# Changing a helical minibinder against methylated-DNA--protein-cysteine methyltransferase

The binder covers a patch of helices and loops on a eukaryotic methylated-DNA--protein-cysteine methyltransferase. The target's helices present several arginines, while its loops offer threonines and aromatic rings. Two helices of the 64-residue binder lie across this surface. Every structure and binding effect described here is computed, not measured.

Target sequence: MATAIKVTPYQERVYKLLCQIPAGNVSTYKYLADALNSSPRAVGGALRRNPFAPEVPCHRIIATTGYIGGFMGDWEKAPSGINCDKKLELLKEEGVEFDEHGMLKDRKRVWNEFVV

Starting binder: QLTEREQDERLLAFFEFNARLAQRLVDTTSDPEDRRYYQRLHRYEVQMVRVFKADMAADEAANQ

The two are predicted to dock like this:
């Protein structure tokens, strides 16, 4: 039994770059969009639609402010909490910590070394 | 099962939240170096929100 998961060429470009972000680091919508010569809108769509999470690590993309943000399309300024909790857990397992307000504790964890 | 429009609206709301968060960081940070950093982030977030909205409006106009 084989099920082919189809993604667009744009999604493939996004997911390739996501896979470059090391465990223990995060990047931002801004940096990823800039690397693709694209927009945060388009990037956000690809992240939301990622059928390969967490192996293709969309959880390693956070807001430019350092706010953890949503995961798998579960966005919150007052989030649902379920997907945000999973994102927090994955990042904590990778050694990336956030404070009680969802803000990245160590800005040196922000990574921007994409190779296009 | 959100529509493409609803997905955009939620993502826009998230970025609007981050623009407000950046402003709060500017307003509450006492260290001048950190404040300048947060001012740059705020400027970026505001610009990105404007571009996001313009892109959505252009898509809607193209469907006329």
């Amino acid at each position: 039994m084989a099920t082919a998961i189809k993604v667009t060429p744009y999604q493939e470009r996004v997911y390739k770059l996501l896979c470059q972000i090391p465990a223990g680091n995060v990047s931002t919508y801004k940096y990823l969009a800039d690397a693709l010569n694209s927009s945060p809108r388009a990037v956000g769509g690809a992240l939301r639609r990622n059928p390969f999470a967490p192996e293709v690590p969309c959880h390693r993309i956070i807001a430019t402010t350092g706010y953890i943000g949503g995961f798998m399309g579960d966005w919150e300024k007052a989030p649902s909490g379920i997907n945000c909790d999973k994102k927090l857990e994955l990042l904590k397992e990778e050694g990336v910590e956030f404070d009680e307000h969802g803000m990245l504790k160590d800005r040196k964890r922000v990574w921007n070394e994409f190779v296009v | 099962q959100l529509t493409e429009r609803e997905q955009d609206e939620r993502l826009l709301a998230f970025f609007e939240f981050n623009a407000r968060l950046a402003q709060r960081l500017v307003d509450t940070t006492s260290d001048p170096e950190d404040r300048r950093y947060y001012q740059r982030l705020h400027r970026y977030e505001v610009q990105m929100v404007r571009v996001f909205k313009a892109d959505m409006a252009a898509d809607e106009a193209a469907n006329q």

Each variant is built from, and compared with, the parent sequence, meaning the best design so far. Changes are always in the binder and carry forward only when the variant ranks better.

## F52Y

Can F52, which rests against target R41, take a hydroxyl group? Predicted binding is sharply reduced, and the model finds no reliable placement for the binder. The site may lack room for the hydroxyl, or a partner for it.

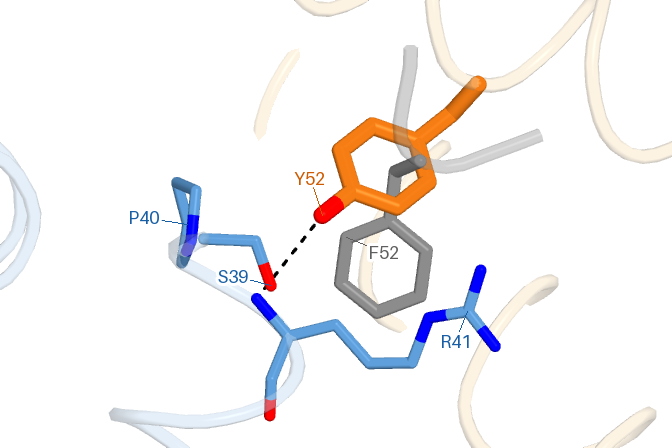
F52Y beside target S39, P40 and R41, with the old side chain gray, the new one orange and target residues blue. Here and below, any dashes link polar atoms that lie close in one sampled model; the description keeps to bonds found in a majority of the models.

## L11S+F17W

L11 lies against target R41, G44 and W75, and F17 against target Y67 and K77. What if the first shrinks and the second grows? The variant ranks far worse. S11 only grazes target R48, while W17 keeps Y67 alone. Lost nonpolar packing at position 11 is a plausible cause, though tryptophan may contribute.

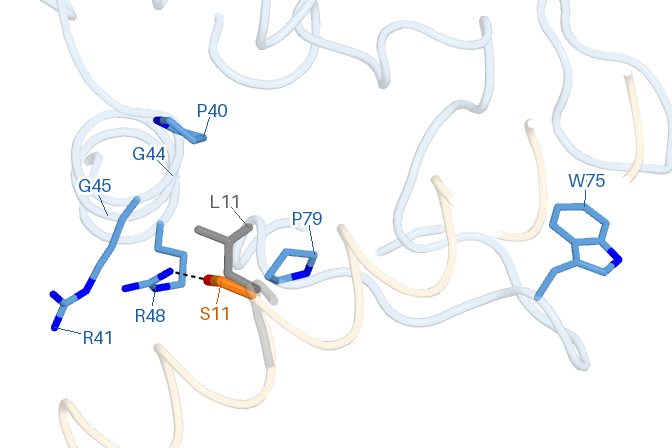
L11S with target R41, G44, R48 and W75.

## F14L+D59P

F14 sits among target Y29, A63, Y67, G69 and W75, and D59 forms a salt bridge with target R41. How do leucine and proline compare? The modelled interface deteriorates severely, leaving the binder's position uncertain. Leucine may underfill the ring's site, proline may disturb the second helix, or both.

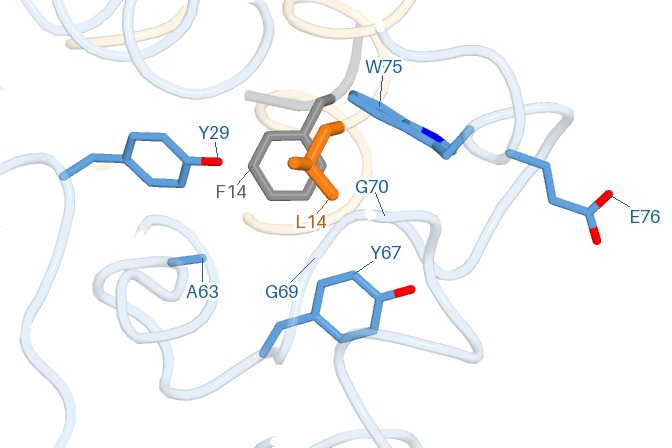
F14L among target Y29, A63, Y67, G69 and W75.

## R10Q+F14N

What happens when amides replace R10, which brushes target W75, and F14, nestled among the target's aromatic rings? By the model, this variant is far less likely to bind, and no dependable arrangement emerges. Small, polar asparagine probably suits those rings poorly, although its effect is not isolated.

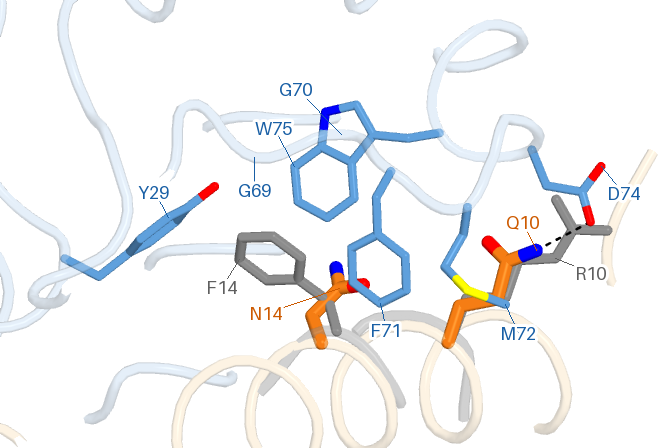
R10Q+F14N near target Y29, G69 and W75.

## L41I

On the binder's second helix, L41 contacts target T64. Does moving its branch point matter? Predicted binding is improved, and L41I enters the parent sequence. I41 reaches both T64 and T65 of the target, suggesting that branching nearer the backbone fits this loop better.

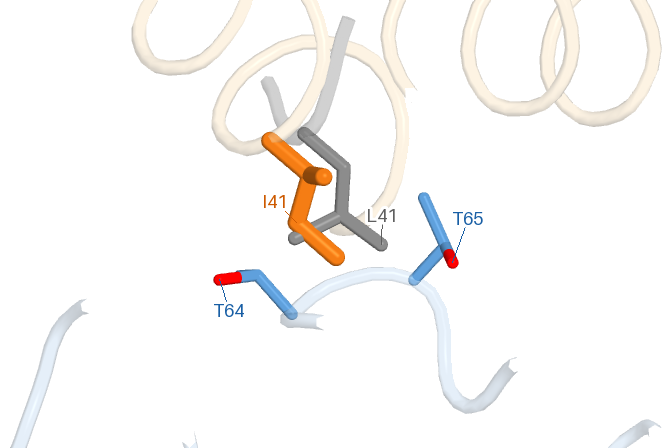
L41I beside target T64 and T65.

## R10F+L25T

R10 now has no consistent target partner, and L25 only skims target T65 and M103. How do phenylalanine and threonine fare there? The variant is predicted to bind far more weakly, with no trustworthy pose. The sparse original contacts do not explain a loss this large.

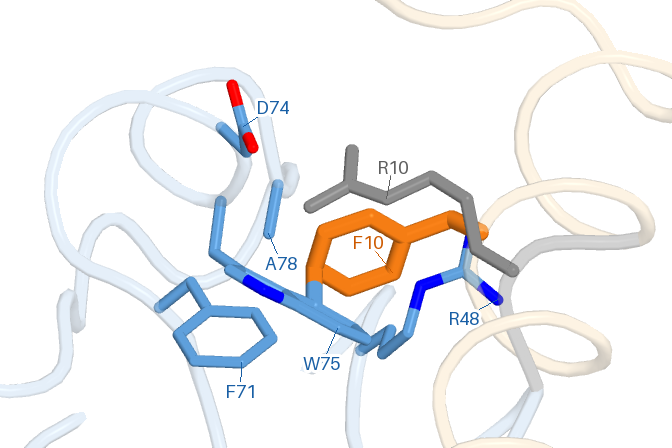
R10F near target R48, F71, D74 and W75.

## D59V

What is the salt bridge between D59 and target R41 worth? With valine instead, predicted binding is essentially unchanged, so the parent sequence stays. V59 hardly reaches R41, but new contacts may compensate: binder D8 settles against R41, binder R10 pairs with target E76, and binder E45 hydrogen-bonds to the backbone of target T64.

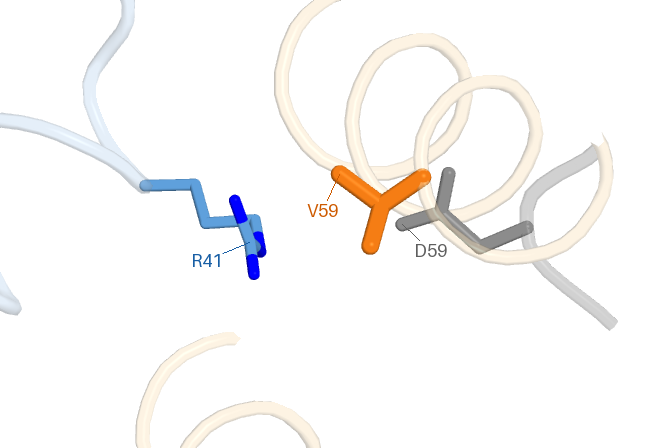
D59V beside target R41.

## Y38S

Y38 makes only glancing contact with target T65 and R107. Can serine stand in? The variant ranks much worse. S38 has no lasting contact with the target, but so little is lost directly that the contacts leave the drop unexplained.

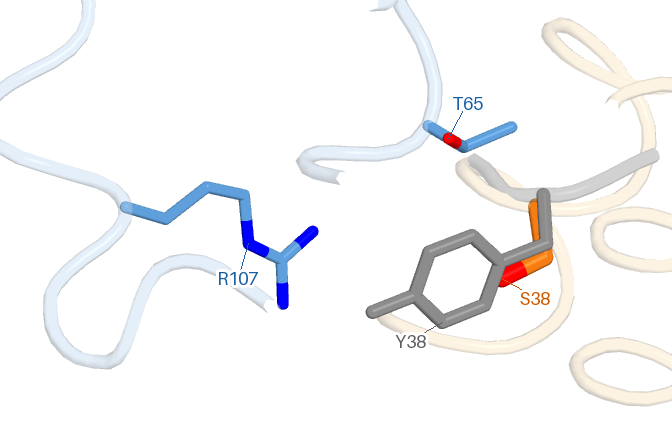
Y38S with target T65 and R107.

## E4D+F14A

E4 forms a salt bridge with target R49, while F14 contacts target Y29, A63, Y67 and G69. What does shortening both do? Predicted binding is greatly reduced, and the binder cannot be placed with confidence. Alanine probably leaves the ring's space empty, and the shorter acid may also reach its partner less easily.

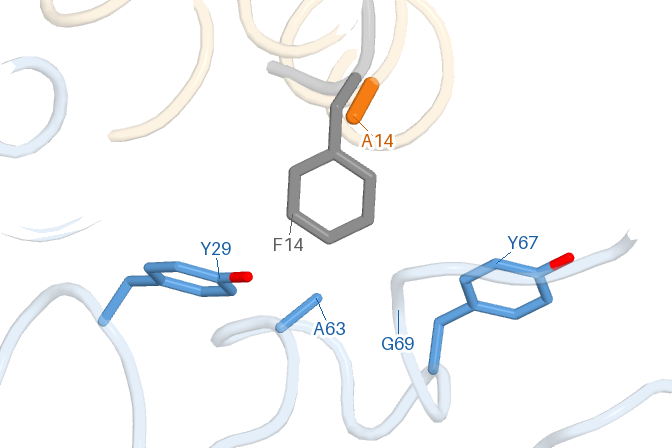
F14A among target Y29, A63, Y67 and G69.

## R10F+F15S

R10 lacks a steady partner, whereas F15 leans on target Y29 and P40. What if position 10 gains a ring and position 15 gives one up? The modelled interface deteriorates badly, with no convincing pose. Losing the packing of F15 could explain this, but R10F has now appeared in two poor variants and may share responsibility.

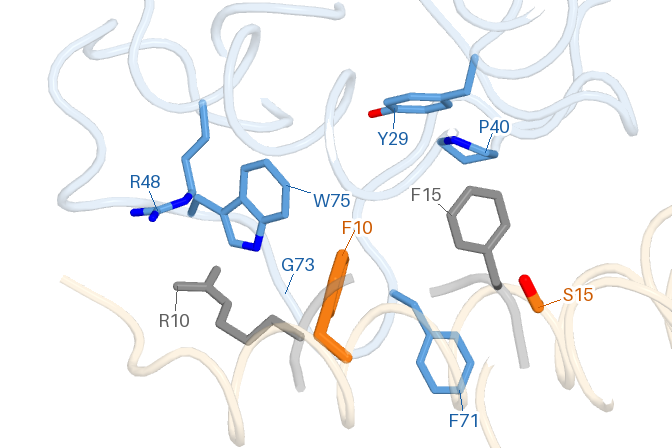
R10F+F15S with target Y29, P40, R48 and W75.

## F14Y

Does tyrosine suit the place F14 occupies against target Y29, A63, Y67 and G69? The variant ranks worse. Y14 keeps those neighbours and hydrogen-bonds to the backbone of A63, while binder D8 gains a salt bridge with target R48. Stripping water from the hydroxyl may cost more than these bonds return.

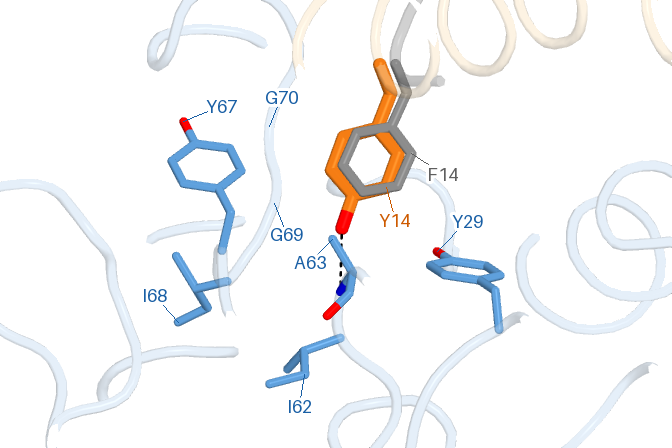
F14Y among target Y29, A63, Y67 and G69.

## L11K

L11 fits against target R41 and G44. How does a long, charged side chain do here? The model makes binding far less likely and settles on no clear pose. Lysine presumably brings positive charge too near the target's arginines, in a spot suited to nonpolar packing.

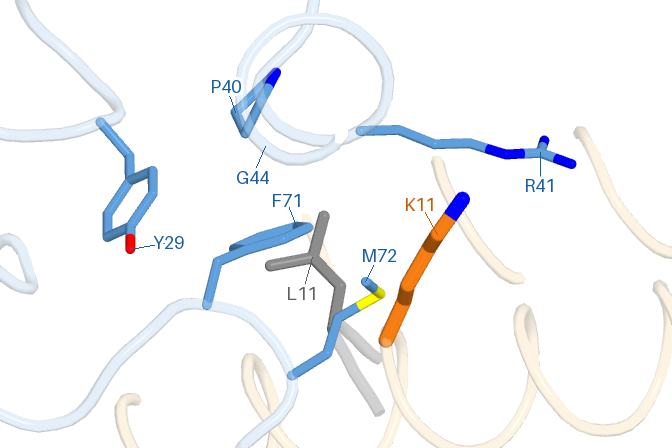
L11K near target P40, R41 and G44.

## L25M+Y44D

L25 lightly touches target T65 and M103, and Y44 lies along target K30. What do methionine and aspartate bring? The modelled interface improves, and both changes join L41I in the parent sequence.

M25 has no stable target contact, while D44 stays against K30. Elsewhere, binder D8 meets target R41, and binder E45 hydrogen-bonds to the backbone and side chain of target T64. An acid plausibly suits the nearby lysine, though no salt bridge appears there and neither change is tested alone.

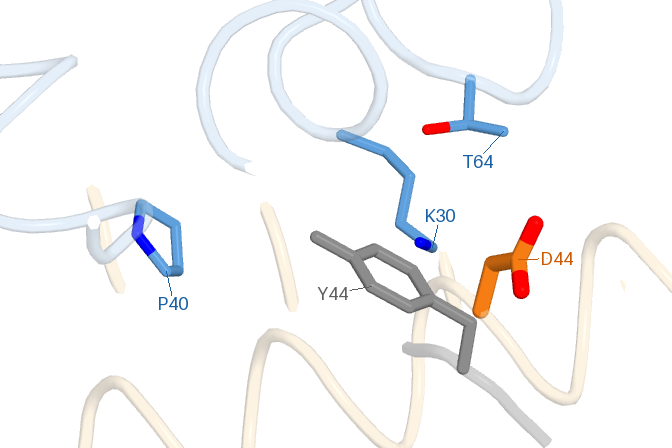
Y44D with target K30, P40 and T64.

## D59V in the updated parent sequence

D59 now both presses against target R41 and pairs with its charge. What does valine do in this setting? The variant ranks about the same and is not kept. V59 just brushes R41, and binder D55 and M56 lose a backbone hydrogen bond and packing, respectively, with that arginine. The charge pair near the binder's end appears dispensable.

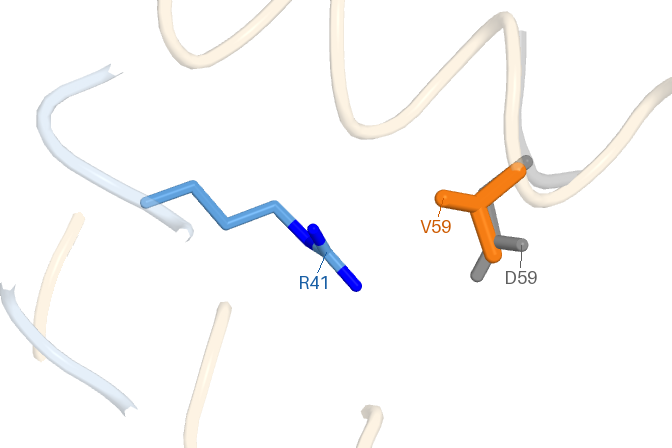
D59V next to target R41.

## F52T

F52 covers target P40 and R41. Can the smaller threonine serve? This variant is predicted to bind much more weakly. T52 scarcely meets P40, binder L11 leaves target G44, and binder D55 and M56 lose contacts with R41. Taken with F52Y, this suggests that the site favors a large, wholly nonpolar side chain.

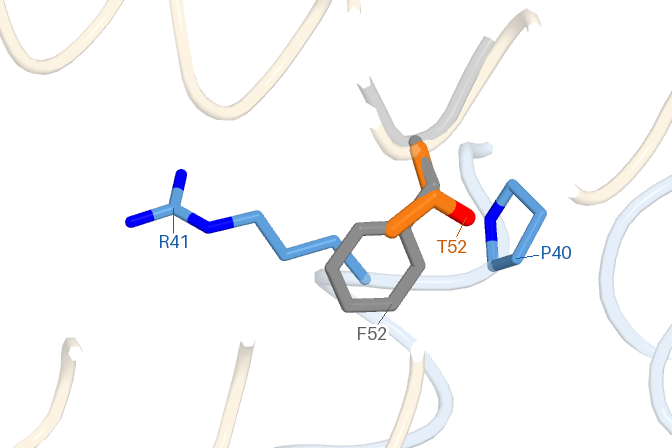
F52T beside target P40 and R41.

## E4Q+R10P

E4 forms salt bridges with target R48 and R49, while R10 grazes target K77 and A78. What follows from removing both charges and putting proline in the first helix? Predicted binding is about unchanged, and the parent sequence stands.

Q4 makes faint contact with target R41, and P10 with target G73, D74 and W75. Binder E45 gains packing with target T65, while binder Q7 loses its packing with target R48 and binder D55 its backbone hydrogen bond to R41. Neither charge seems essential, and proline may be tolerated because it falls fairly early in the helix.

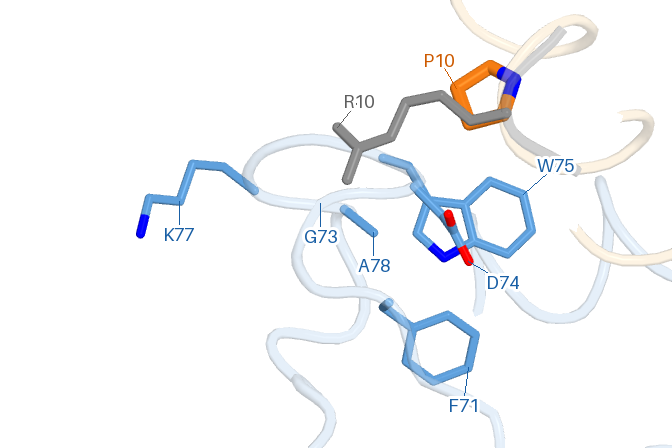
R10P near target G73, D74, W75, K77 and A78.

## N18T+Y38N

N18 touches and hydrogen-bonds to target T65, and Y38 only just reaches target R107. How does the binder respond to threonine and asparagine? It is predicted to bind more tightly, and both changes are kept.

T18 retains the hydrogen bond and adds packing against target A63, while N38 has no regular target partner. Binder M25 and E45 now rest on T65. E45 also bonds to the T65 backbone but loses its bond to the side chain of target T64, and binder D55 loses its backbone bond to target R41. Threonine's methyl group may improve the fit, although the changes are not separated. The contacts do not show why asparagine is accepted at position 38 when serine is not.

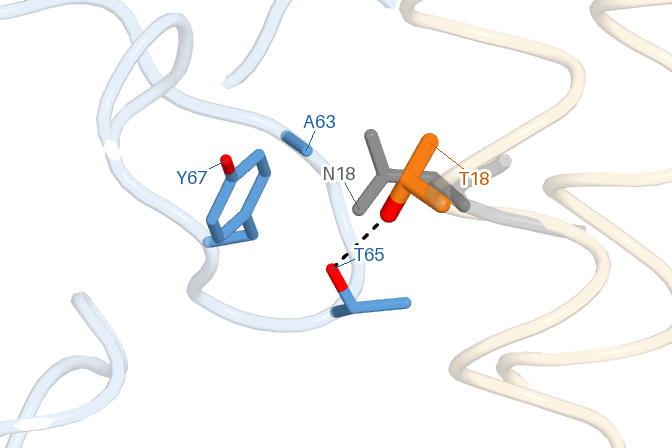
N18T with target A63, T65 and Y67.

## What this target wants from a binder

The best design carries N18T+L25M+Y38N+L41I+Y44D. It ranks far better than the start, and its interface is predicted with confidence.

Final binder: QLTEREQDERLLAFFEFTARLAQRMVDTTSDPEDRRYNQRIHRDEVQMVRVFKADMAADEAANQ

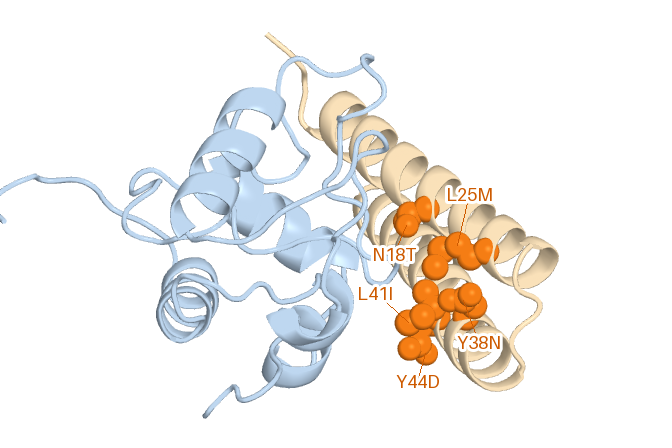
The whole final complex, with the target pale blue, the binder pale orange and side chains that differ from the start as orange spheres.

The predictions favor a nonpolar core on the binder: phenylalanine at 14 among target Y29, Y67 and W75, leucine at 11 over target G44, and phenylalanine at 52 against target P40 and R41. Binder F15 probably belongs to this core, though it is never changed alone. Adding a hydroxyl at 14 or 52, or positive charge at 11, reduces predicted binding, as does every variant that shrinks a core residue.

Along the target's A63 to T65 loop, the preferred designs use branched side chains, isoleucine at 41 and, less certainly, threonine at 18, with binder E45 supplying hydrogen bonds to the backbone. Binder acids at 4, 8, 44, 55 and 59 face the target's basic residues, yet those at 4 and 59 can each be given up with little predicted effect. The model thus favors preserving close nonpolar packing over outlying salt bridges, while Y38S warns against assuming that a lightly contacting position is free to change.